# A nanobody against an Actinomycetes sigma-70 family RNA polymerase sigma factor

The nanobody covers a mostly helical surface of its target, a sigma-70 family RNA polymerase sigma factor from Actinomycetes. Leucines and alanines make up much of this surface, alongside a tryptophan and several charged residues.

Target sequence: MDDWFAAQVEQHGPDIHAYLSRRTAGGVADDLLGDVWVAAYGGRSGFDPDLGTPRAWLFGVARHVLHGYYRKHRLRSTMARVIGIDRPVDETAAIDSRLDAAALAPQLRTGLRALPAAERELLLLVAWENLSPTEAAQVLGIPAGTARSRLHRARQRMDERLSGSAQVEDETTRQEADR

Starting nanobody: QVQLVESGGGLVQAGGSLRLSCAASGNIFFFAIVGWYRQTPGSQRELVATIVGLGLLSAGNTNYVDSVKGRFTISGDNAKNTVYLQMSSLKPEDTAVYYCNLIGLNILPDYYESYWGQGTQVTVSS

The predicted pose of the binder on its target:
């Protein structure tokens, strides 16, 4: 068991650290990573390989630690900090790019801000953390079918917002207040 | 720190094919937008192809400059943090240094950050 746990730390540690780093500031990710290892070690007998992967299990512990940090410090959702939902986008910085690709980043941010919080969290576990939909379902404690349908809807909403035809209506759809 | 590793360039005869790769490593950032650019001496970099929102959208969200449409295909592999440019039916005018560009959304609060590879030479002989 202890050799198995040390192997999981070595194999998945960088991914867990990146997950925390994307959702916190300063040196907080380093401190939380330590908390993840303490919690995961203490709970390792509860891991069931028939119910999920070690990677998804560790992300579940990390999510629990991260959300505990937010409650303790009365912080807003991770998404507001990661994609700048709480602050206006600086149009001057975006305009400086003579690169056509950079002009689309504000549109992606706007689309992500407009998603329902549950859809956004699932989408980013898959897209940012490279979890499968089944693994993300394990992290969130939801059925795999629910995760797949929620992911499908999240992507549909993103597709619609980046089309030309829905942009005006998308400005009136807000999900940030539901935290 | 983020590092980009480009590969796949080289010398090829007109009508031939190459596949360029761009792998990202280091502190992981989210790929909001990925682009391939090319440049010849004395000219500004030209956008060749983009993927917007890799993994965030259900439909293909690629864009191409007109001169490569139907010949080049951009794609990505999230599991490998790698983006590709499949080039076919190559022409001498495609000769250039090709650069990949990755733009992350996880840089807050007021900026995104743009990362460039060092470039890979593609030379198409007549």
């Amino acid at each position: 068991m202890d050799d198995w746990f040390a192997a999981q730390v070595e194999q998945h540690g960088p991914d867990i650290h990146a997950y925390l780093s994307r959702r916190t500031a300063g040196g907080v990710a380093d401190d939380l990573l330590g908390d993840v290892w303490v919690a995961a070690y203490g709970g390792r007998s509860g891991f069931d390989p028939d119910l999920g992967t070690p990677r998804a299990w560790l992300f579940g512990v990390a999510r629990h630690v991260l959300h505990g940090y937010y409650r303790k410090h009365r912080l807003r959702s991770t998404m507001a900090r990661v994609i700048g939902i709480d602050r206006p986008v600086d149009e001057t910085a975006a305009i400086d790019s003579r690169l056509d690709a950079a002009a689309l980043a504000p549109q992606l941010r706007t689309g992500l801000r407009a998603l329902p919080a549950a859809e956004r969290e699932l989408l980013l576990l898959v897209a940012w953390e490279n979890l499968s939909p089944t693994e993300a379902a394990q992290v969130l404690g939801i059925p795999a079918g629910t995760a797949r349908s929620r992911l499908h809807r999240a992507r549909q909403r993103m597709d619609e917002r980046l089309s030309g035809s829905a942009q005006v209506e998308d400005e009136t759809t807000r999900q940030e207040a539901d935290r | 720190q983020v590092q980009l590793v480009e590969s796949g360039g080289g010398l090829v005869q007109a009508g031939g094919s190459l596949r360029l790769s761009c792998a990202a490593s280091g502190n992981i950032f989210f790929f909001a937008i990925v682009g391939w650019y090319r440049q010849t001496p004395g000219s500004q970099r030209e956008l060749v192809a983009t993927i917007v929102g890799l993994g965030l959208l259900s439909a293909g969200n690629t864009n191409y400059v007109d001169s490569v449409k139907g010949r080049f295909t951009i794609s990505g592999d999230n599991a490998k943090n790698t983006v590709y440019l499949q080039m076919s039916s190559l022409k001498p005018e495609d000769t250039a240094v090709y650069y990949c560009n990755l733009i992350g959304l996880n840089i807050l609060p007021d900026y995104y950050e743009s990362y460039w590879g060092q470039g890979t030479q593609v030379t198409v002989s007549s």

All structures and outcomes here are computed predictions, and none comes from an experiment. Each variant is made from the reference, meaning the best design so far, and compared with it. Residues are numbered sequentially along each chain, without an antibody numbering scheme.

Variant 1. Tyr112Asp, in CDR3, is computed to be favorable. The tyrosine rests against target Ala102 and Ala105, whereas the aspartate forms a salt bridge with target Arg109. The pose shifts and other contacts appear, including a hydrogen bond from binder Asn106 to the backbone of target Ser21. Pairing with a positive charge seems to suit this position better than covering two alanines. This variant becomes the reference.

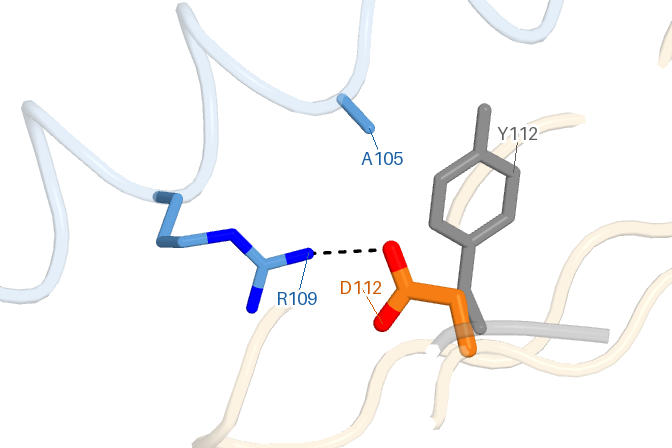
Tyr112Asp, with the old side chain in gray, the new one in orange, and target Ala105 and Arg109 in blue. Throughout, dashed lines are the polar contacts of just the one model drawn; a bond that most other predictions lack is treated as absent in the text.

Variant 2. With Leu56Phe and Leu57Ile in CDR2, the modelled interaction gets weaker. Phe56 keeps target Leu123 but trades target Leu108 and Ala127 for Arg155. Binder Leu57 lies against target Met158, Asp159 and Leu162, while isoleucine finds no lasting partner. The binder moves, and its backbone loses hydrogen bonds to target Arg155 and Asp159. Both replacements are hydrophobic, so the difficulty is probably shape. Neither is kept.

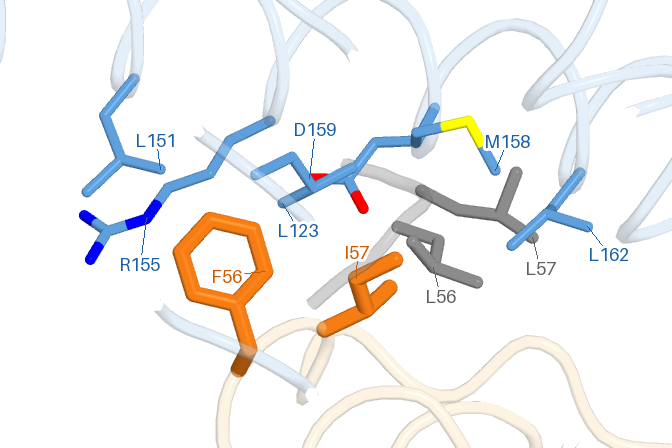
Leu56Phe and Leu57Ile with target Leu123, Arg155, Met158, Asp159 and Leu162.

Variant 3. Ser58Lys in CDR2, combined with Leu108Ser in CDR3, is predicted to be severely damaging. In the reference, binder Ser58 hydrogen-bonds to target Asp159 through both backbone and side chain, and binder Leu108 contacts target Thr24 and Ala25. The variant cannot be placed reliably, so its contacts are unknown. Lysine may be too long to replace the hydroxyl, or serine too small to replace the leucine. The reference stands.

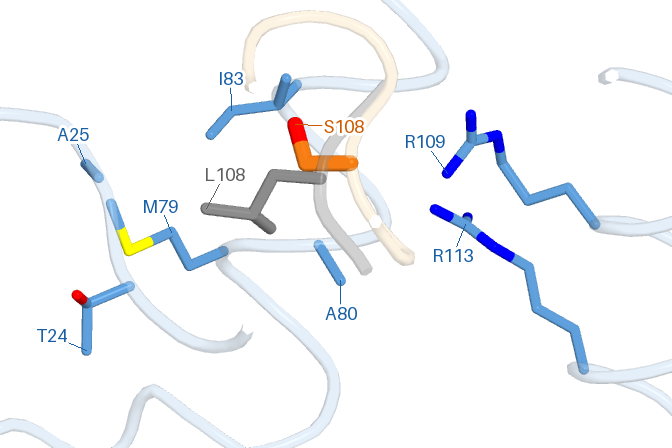
Leu108Ser with nearby target residues, including Thr24, Ala25, Arg109 and Arg113.

Variant 4. The CDR1 pair Phe29Tyr and Ile33Met scores below the reference and is dropped. Binder residue 29 only grazes target Arg22, and tyrosine adds equally faint contacts with target Ala127 and Trp128. Met33 retains target Ala101, Ala105 and Leu108 but loses target Leu104, as does binder Thr50. Poorer coverage of that leucine could explain the result, although the two mutations are not tested separately.

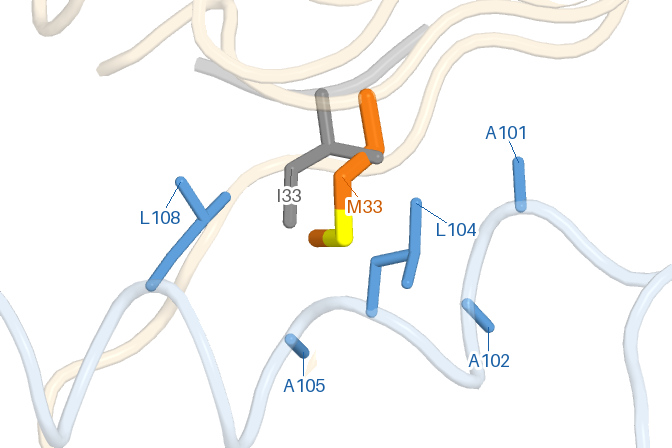
Ile33Met with target Ala101, Ala102, Leu104, Ala105 and Leu108.

Variant 5. Asp110Glu, in CDR3, is predicted to destabilize the complex greatly and is not retained. Neither acid holds a steady contact with the target, so local contacts do not explain why one extra methylene costs so much. The effect may be indirect: the pose changes, separating binder Phe30 from target Trp128, binder Gly55 from target Arg155, and binder Leu56 from target Leu123.

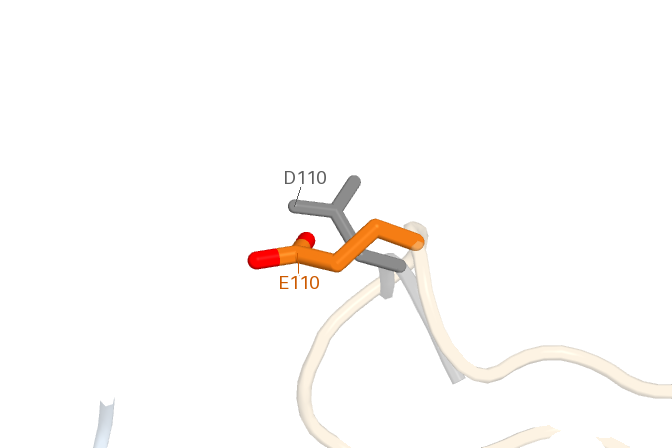
Asp110Glu, with no target residue near enough to be drawn.

Variant 6. Phe30Gly in CDR1 and Pro109Glu in CDR3 together make the modelled interaction stronger. Position 30 gives up packing against target Trp128 and bonds through its backbone to target Arg22. Where the proline leans on target Arg109, the glutamate makes a backbone hydrogen bond to it and also touches target Ala25. In the shifted pose, binder Asp110 forms a salt bridge with target Arg113, while binder Leu105 and Tyr111 also engage target Arg109. Both mutations allow more backbone freedom, which may help the loops settle against these arginines. The pair enters the reference.

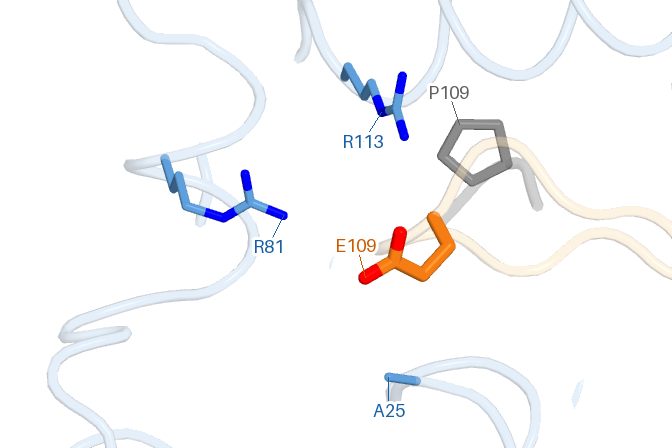
Pro109Glu with target Ala25, Arg81 and Arg113.

Variant 7. Leu56Phe in CDR2, this time with Ile103Leu in CDR3, scores far below the reference. The pose changes, and Phe56 keeps target Leu123 and Ala127 but misses target Leu108 and Leu112, which the leucine reaches. At binder position 103, packing against target Ala101 and Ala102 fades to glancing contact with Ala101 and Ala105. Loosening two hydrophobic patches at once may account for the large loss. Both mutations are discarded.

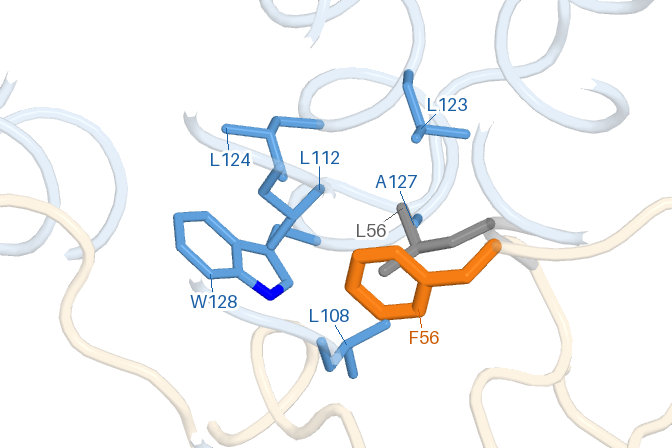
Leu56Phe with target Leu108, Leu112, Leu123 and Ala127.

Variant 8. Gly53Tyr with Leu56Phe, both in CDR2, is computed to be unfavorable. The glycine brushes target Leu108, while the tyrosine has no consistent partner. Phe56 leaves the target's leucine cluster for Trp128 and Asn130, making a backbone hydrogen bond with target Ala127. The displaced binder gains packing through its Phe31 but loses contacts with target Leu104, Arg155 and Met158. The rings may be too bulky for the loop's original seat, and the reference is unchanged.

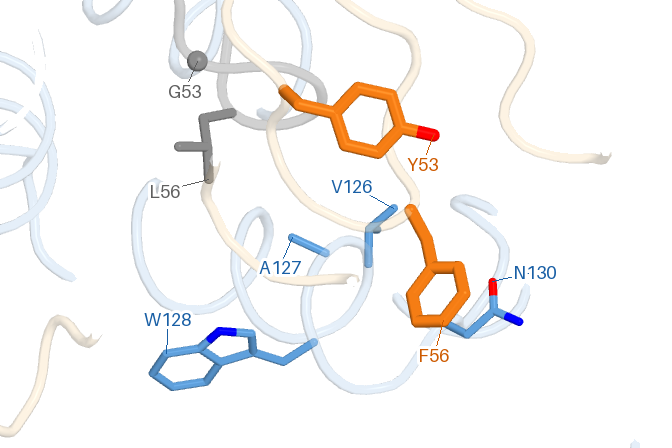
Gly53Tyr and Leu56Phe with target Val126, Ala127, Trp128 and Asn130.

Variant 9. Phe31Thr and Ile33Val, in CDR1, are predicted to stabilize the complex. Phe31 has no steady target contact, whereas the Thr31 backbone hydrogen-bonds to target Trp128. Val33 keeps target Ala101 and gives up Leu104 and Ala105, and the backbone of binder Asn27 gains a bond to target Arg22. Smaller side chains may let the loop's backbone reach its partners, outweighing the lost packing. Both are carried forward in the new reference.

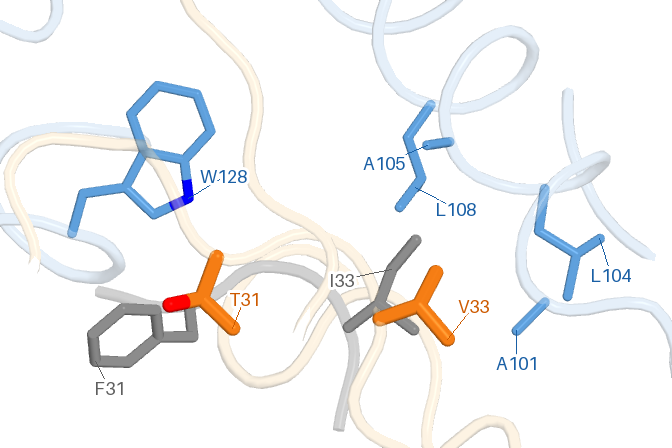
Phe31Thr and Ile33Val with target Ala101, Leu104, Ala105 and Trp128.

Variant 10. Thr31Ile in CDR1 plus Leu105Val in CDR3 weakens the modelled interaction, so the reference stays. Ile31 preserves the backbone bond to target Trp128, and Val105, like the leucine, touches target Ala105, Arg109 and Trp128. Binder Asn27 exchanges its backbone bond to target Arg22 for a hydrogen bond to target His17. These modest differences do not clearly explain the outcome.

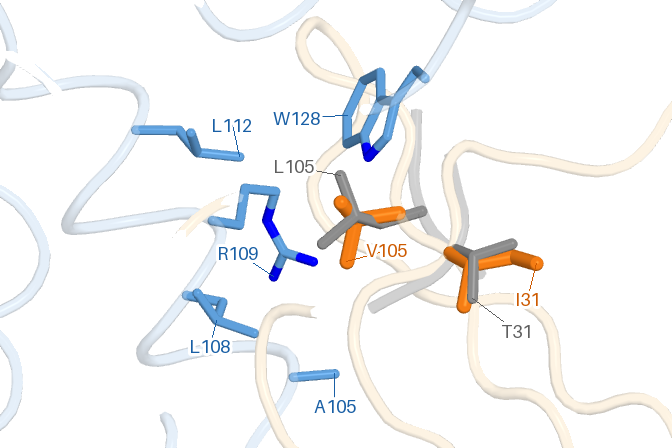
Thr31Ile and Leu105Val with target Ala105, Arg109 and Trp128.

Variant 11. Ile28Leu, in CDR1, is predicted to be tolerated, with no clear gain. Both isomers sit against target Ala18 and Ser21, and leucine also reaches target His17. Elsewhere, binder Ile107 picks up target Leu124 while binder Val52 loses target Leu108. Branching seems to matter little at this position, and the reference keeps isoleucine.

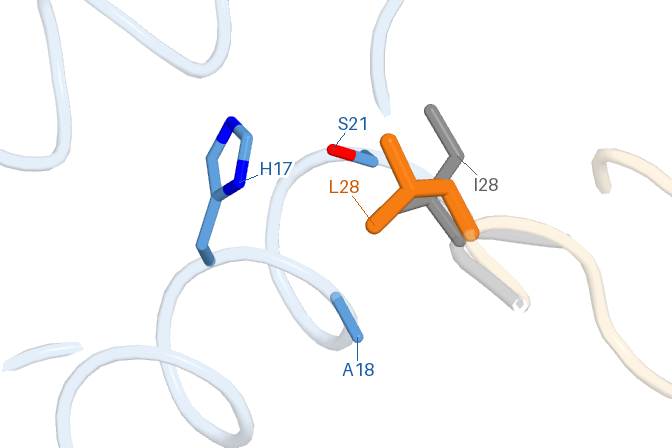
Ile28Leu with target His17, Ala18 and Ser21.

Variant 12. The CDR2 mutations Thr50Trp and Val52Leu score about level with the reference and are not adopted. Thr50 skims target Arg98, Leu99 and Ala101, and tryptophan likewise only skims target Leu104 and Ala166. Leu52 keeps the valine's contacts with target Leu104 and Leu108 and adds Ala166. There appears to be room for larger side chains here, but little reward for filling it.

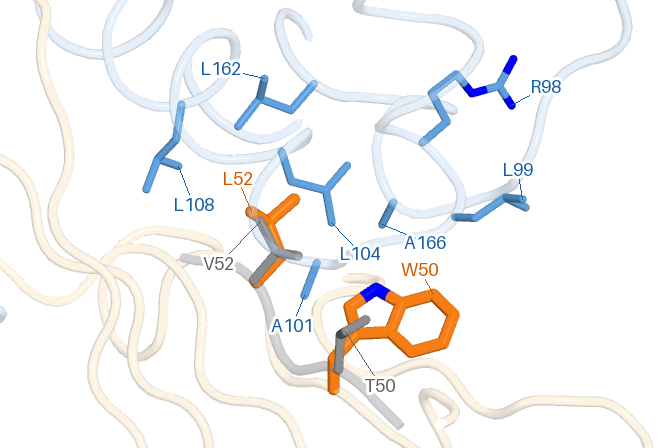
Thr50Trp and Val52Leu with target Leu99, Ala101, Leu104, Leu108 and Ala166.

Variant 13. With Ile107Asp and Asp112Val in CDR3, the modelled interaction gets much weaker. Ile107 lies against target Arg23, Leu112 and Arg120 and bonds backbone to backbone with target Arg22. Asp107 abandons these for target Thr78 and Met79 and a salt bridge with target Arg113. Val112 touches target Ala105 but cannot pair with target Arg109. The pose shifts, and binder Thr31 and Leu105 both lose target Trp128. The new salt bridge apparently cannot repay these combined losses, and the variant is set aside.

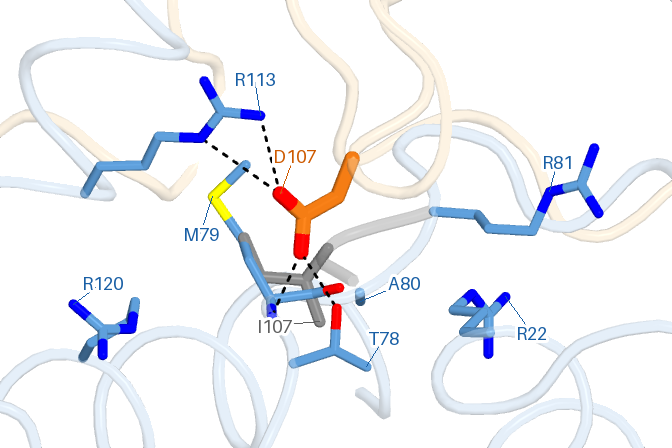
Ile107Asp with target Arg22, Thr78, Met79, Arg113 and Arg120.

Variant 14. Val33Trp in CDR1 and Leu108Trp in CDR3 are together predicted to be damaging. Trp33 keeps target Ala101 and adds Leu104. Binder Leu108 contacts target Arg23, Thr24 and Thr78 and bonds through its backbone to target Arg81, but tryptophan retains only Arg23. A poor fit of the large ring in CDR3 is a plausible cause, though Trp33 may contribute. Neither mutation is kept.

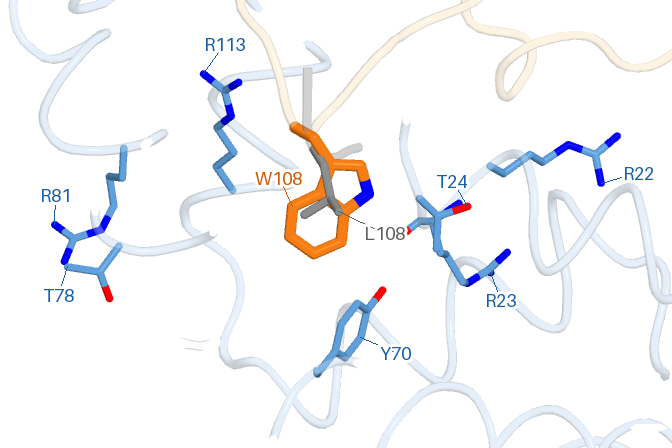
Leu108Trp with target Arg23, Thr24, Thr78 and Arg81.

Variant 15. Ile28Arg, in CDR1, is computed to be roughly neutral. Packing against target Ala18 and Ser21 gives way to light contact with those residues and with target His17 and Arg22. The lack of a clear penalty suggests that this side chain contributes little. The reference remains as it is.

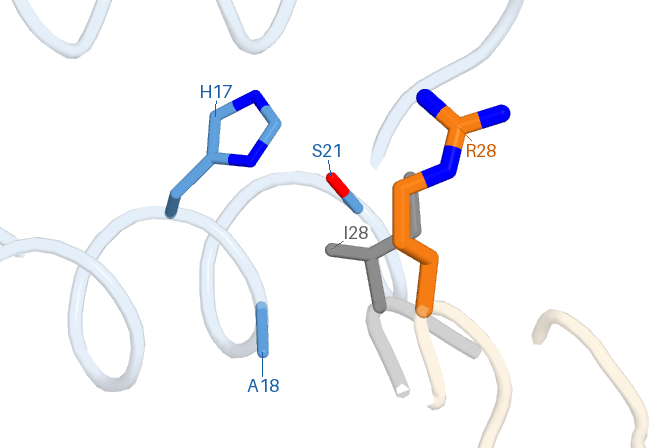
Ile28Arg with target His17, Ala18 and Ser21.

The best design overall is variant 9, which carries Phe30Gly, Phe31Thr, Ile33Val, Pro109Glu and Tyr112Asp. It scores far above the starting nanobody, and its interface is predicted with confidence.

Final nanobody: QVQLVESGGGLVQAGGSLRLSCAASGNIFGTAVVGWYRQTPGSQRELVATIVGLGLLSAGNTNYVDSVKGRFTISGDNAKNTVYLQMSSLKPEDTAVYYCNLIGLNILEDYDESYWGQGTQVTVSS

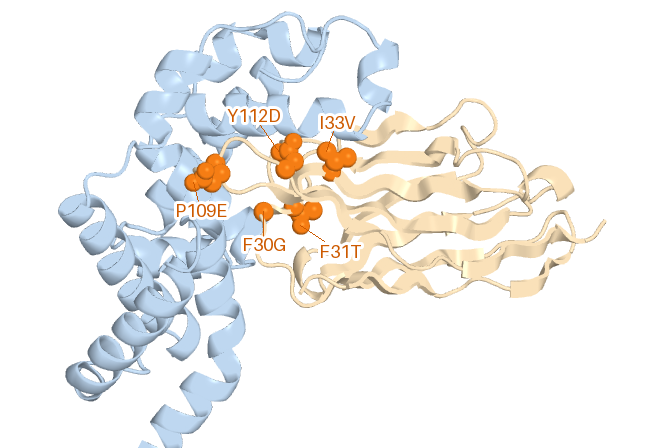
The final complex, with the target in pale blue, the binder in pale orange, and side chains that differ from the start as orange spheres.

Against this target, the predictions favor a CDR3 that combines acidic and aliphatic side chains. Binder Asp112 and Asp110 pair with target Arg109 and Arg113, respectively, and single mutations support both: aspartate scores above tyrosine at 112 and far above glutamate at 110, although that comparison precedes the Arg113 salt bridge. Binder Ile103, Leu105, Ile107 and Leu108 supply the packing. Every variant that replaces one of them scores lower, always with a second mutation present.

In CDR2, the predictions favor leucines at 56 and 57 against target Leu112, Leu123, Ala127 and Met158, flanked by binder Gly55 and Ser58 bonding to target Arg155 and Asp159. In CDR1, they favor small residues at 30, 31 and 33, with the loop's backbone bonding to target Arg22 and Trp128. Binder positions 28, 50 and 52 accept the changes tried. The choices to avoid, with evidence mostly from paired mutations, are phenylalanine at binder position 56, extra bulk at 33 or 108, and the loss of either aspartate or of the aliphatic packing in CDR3.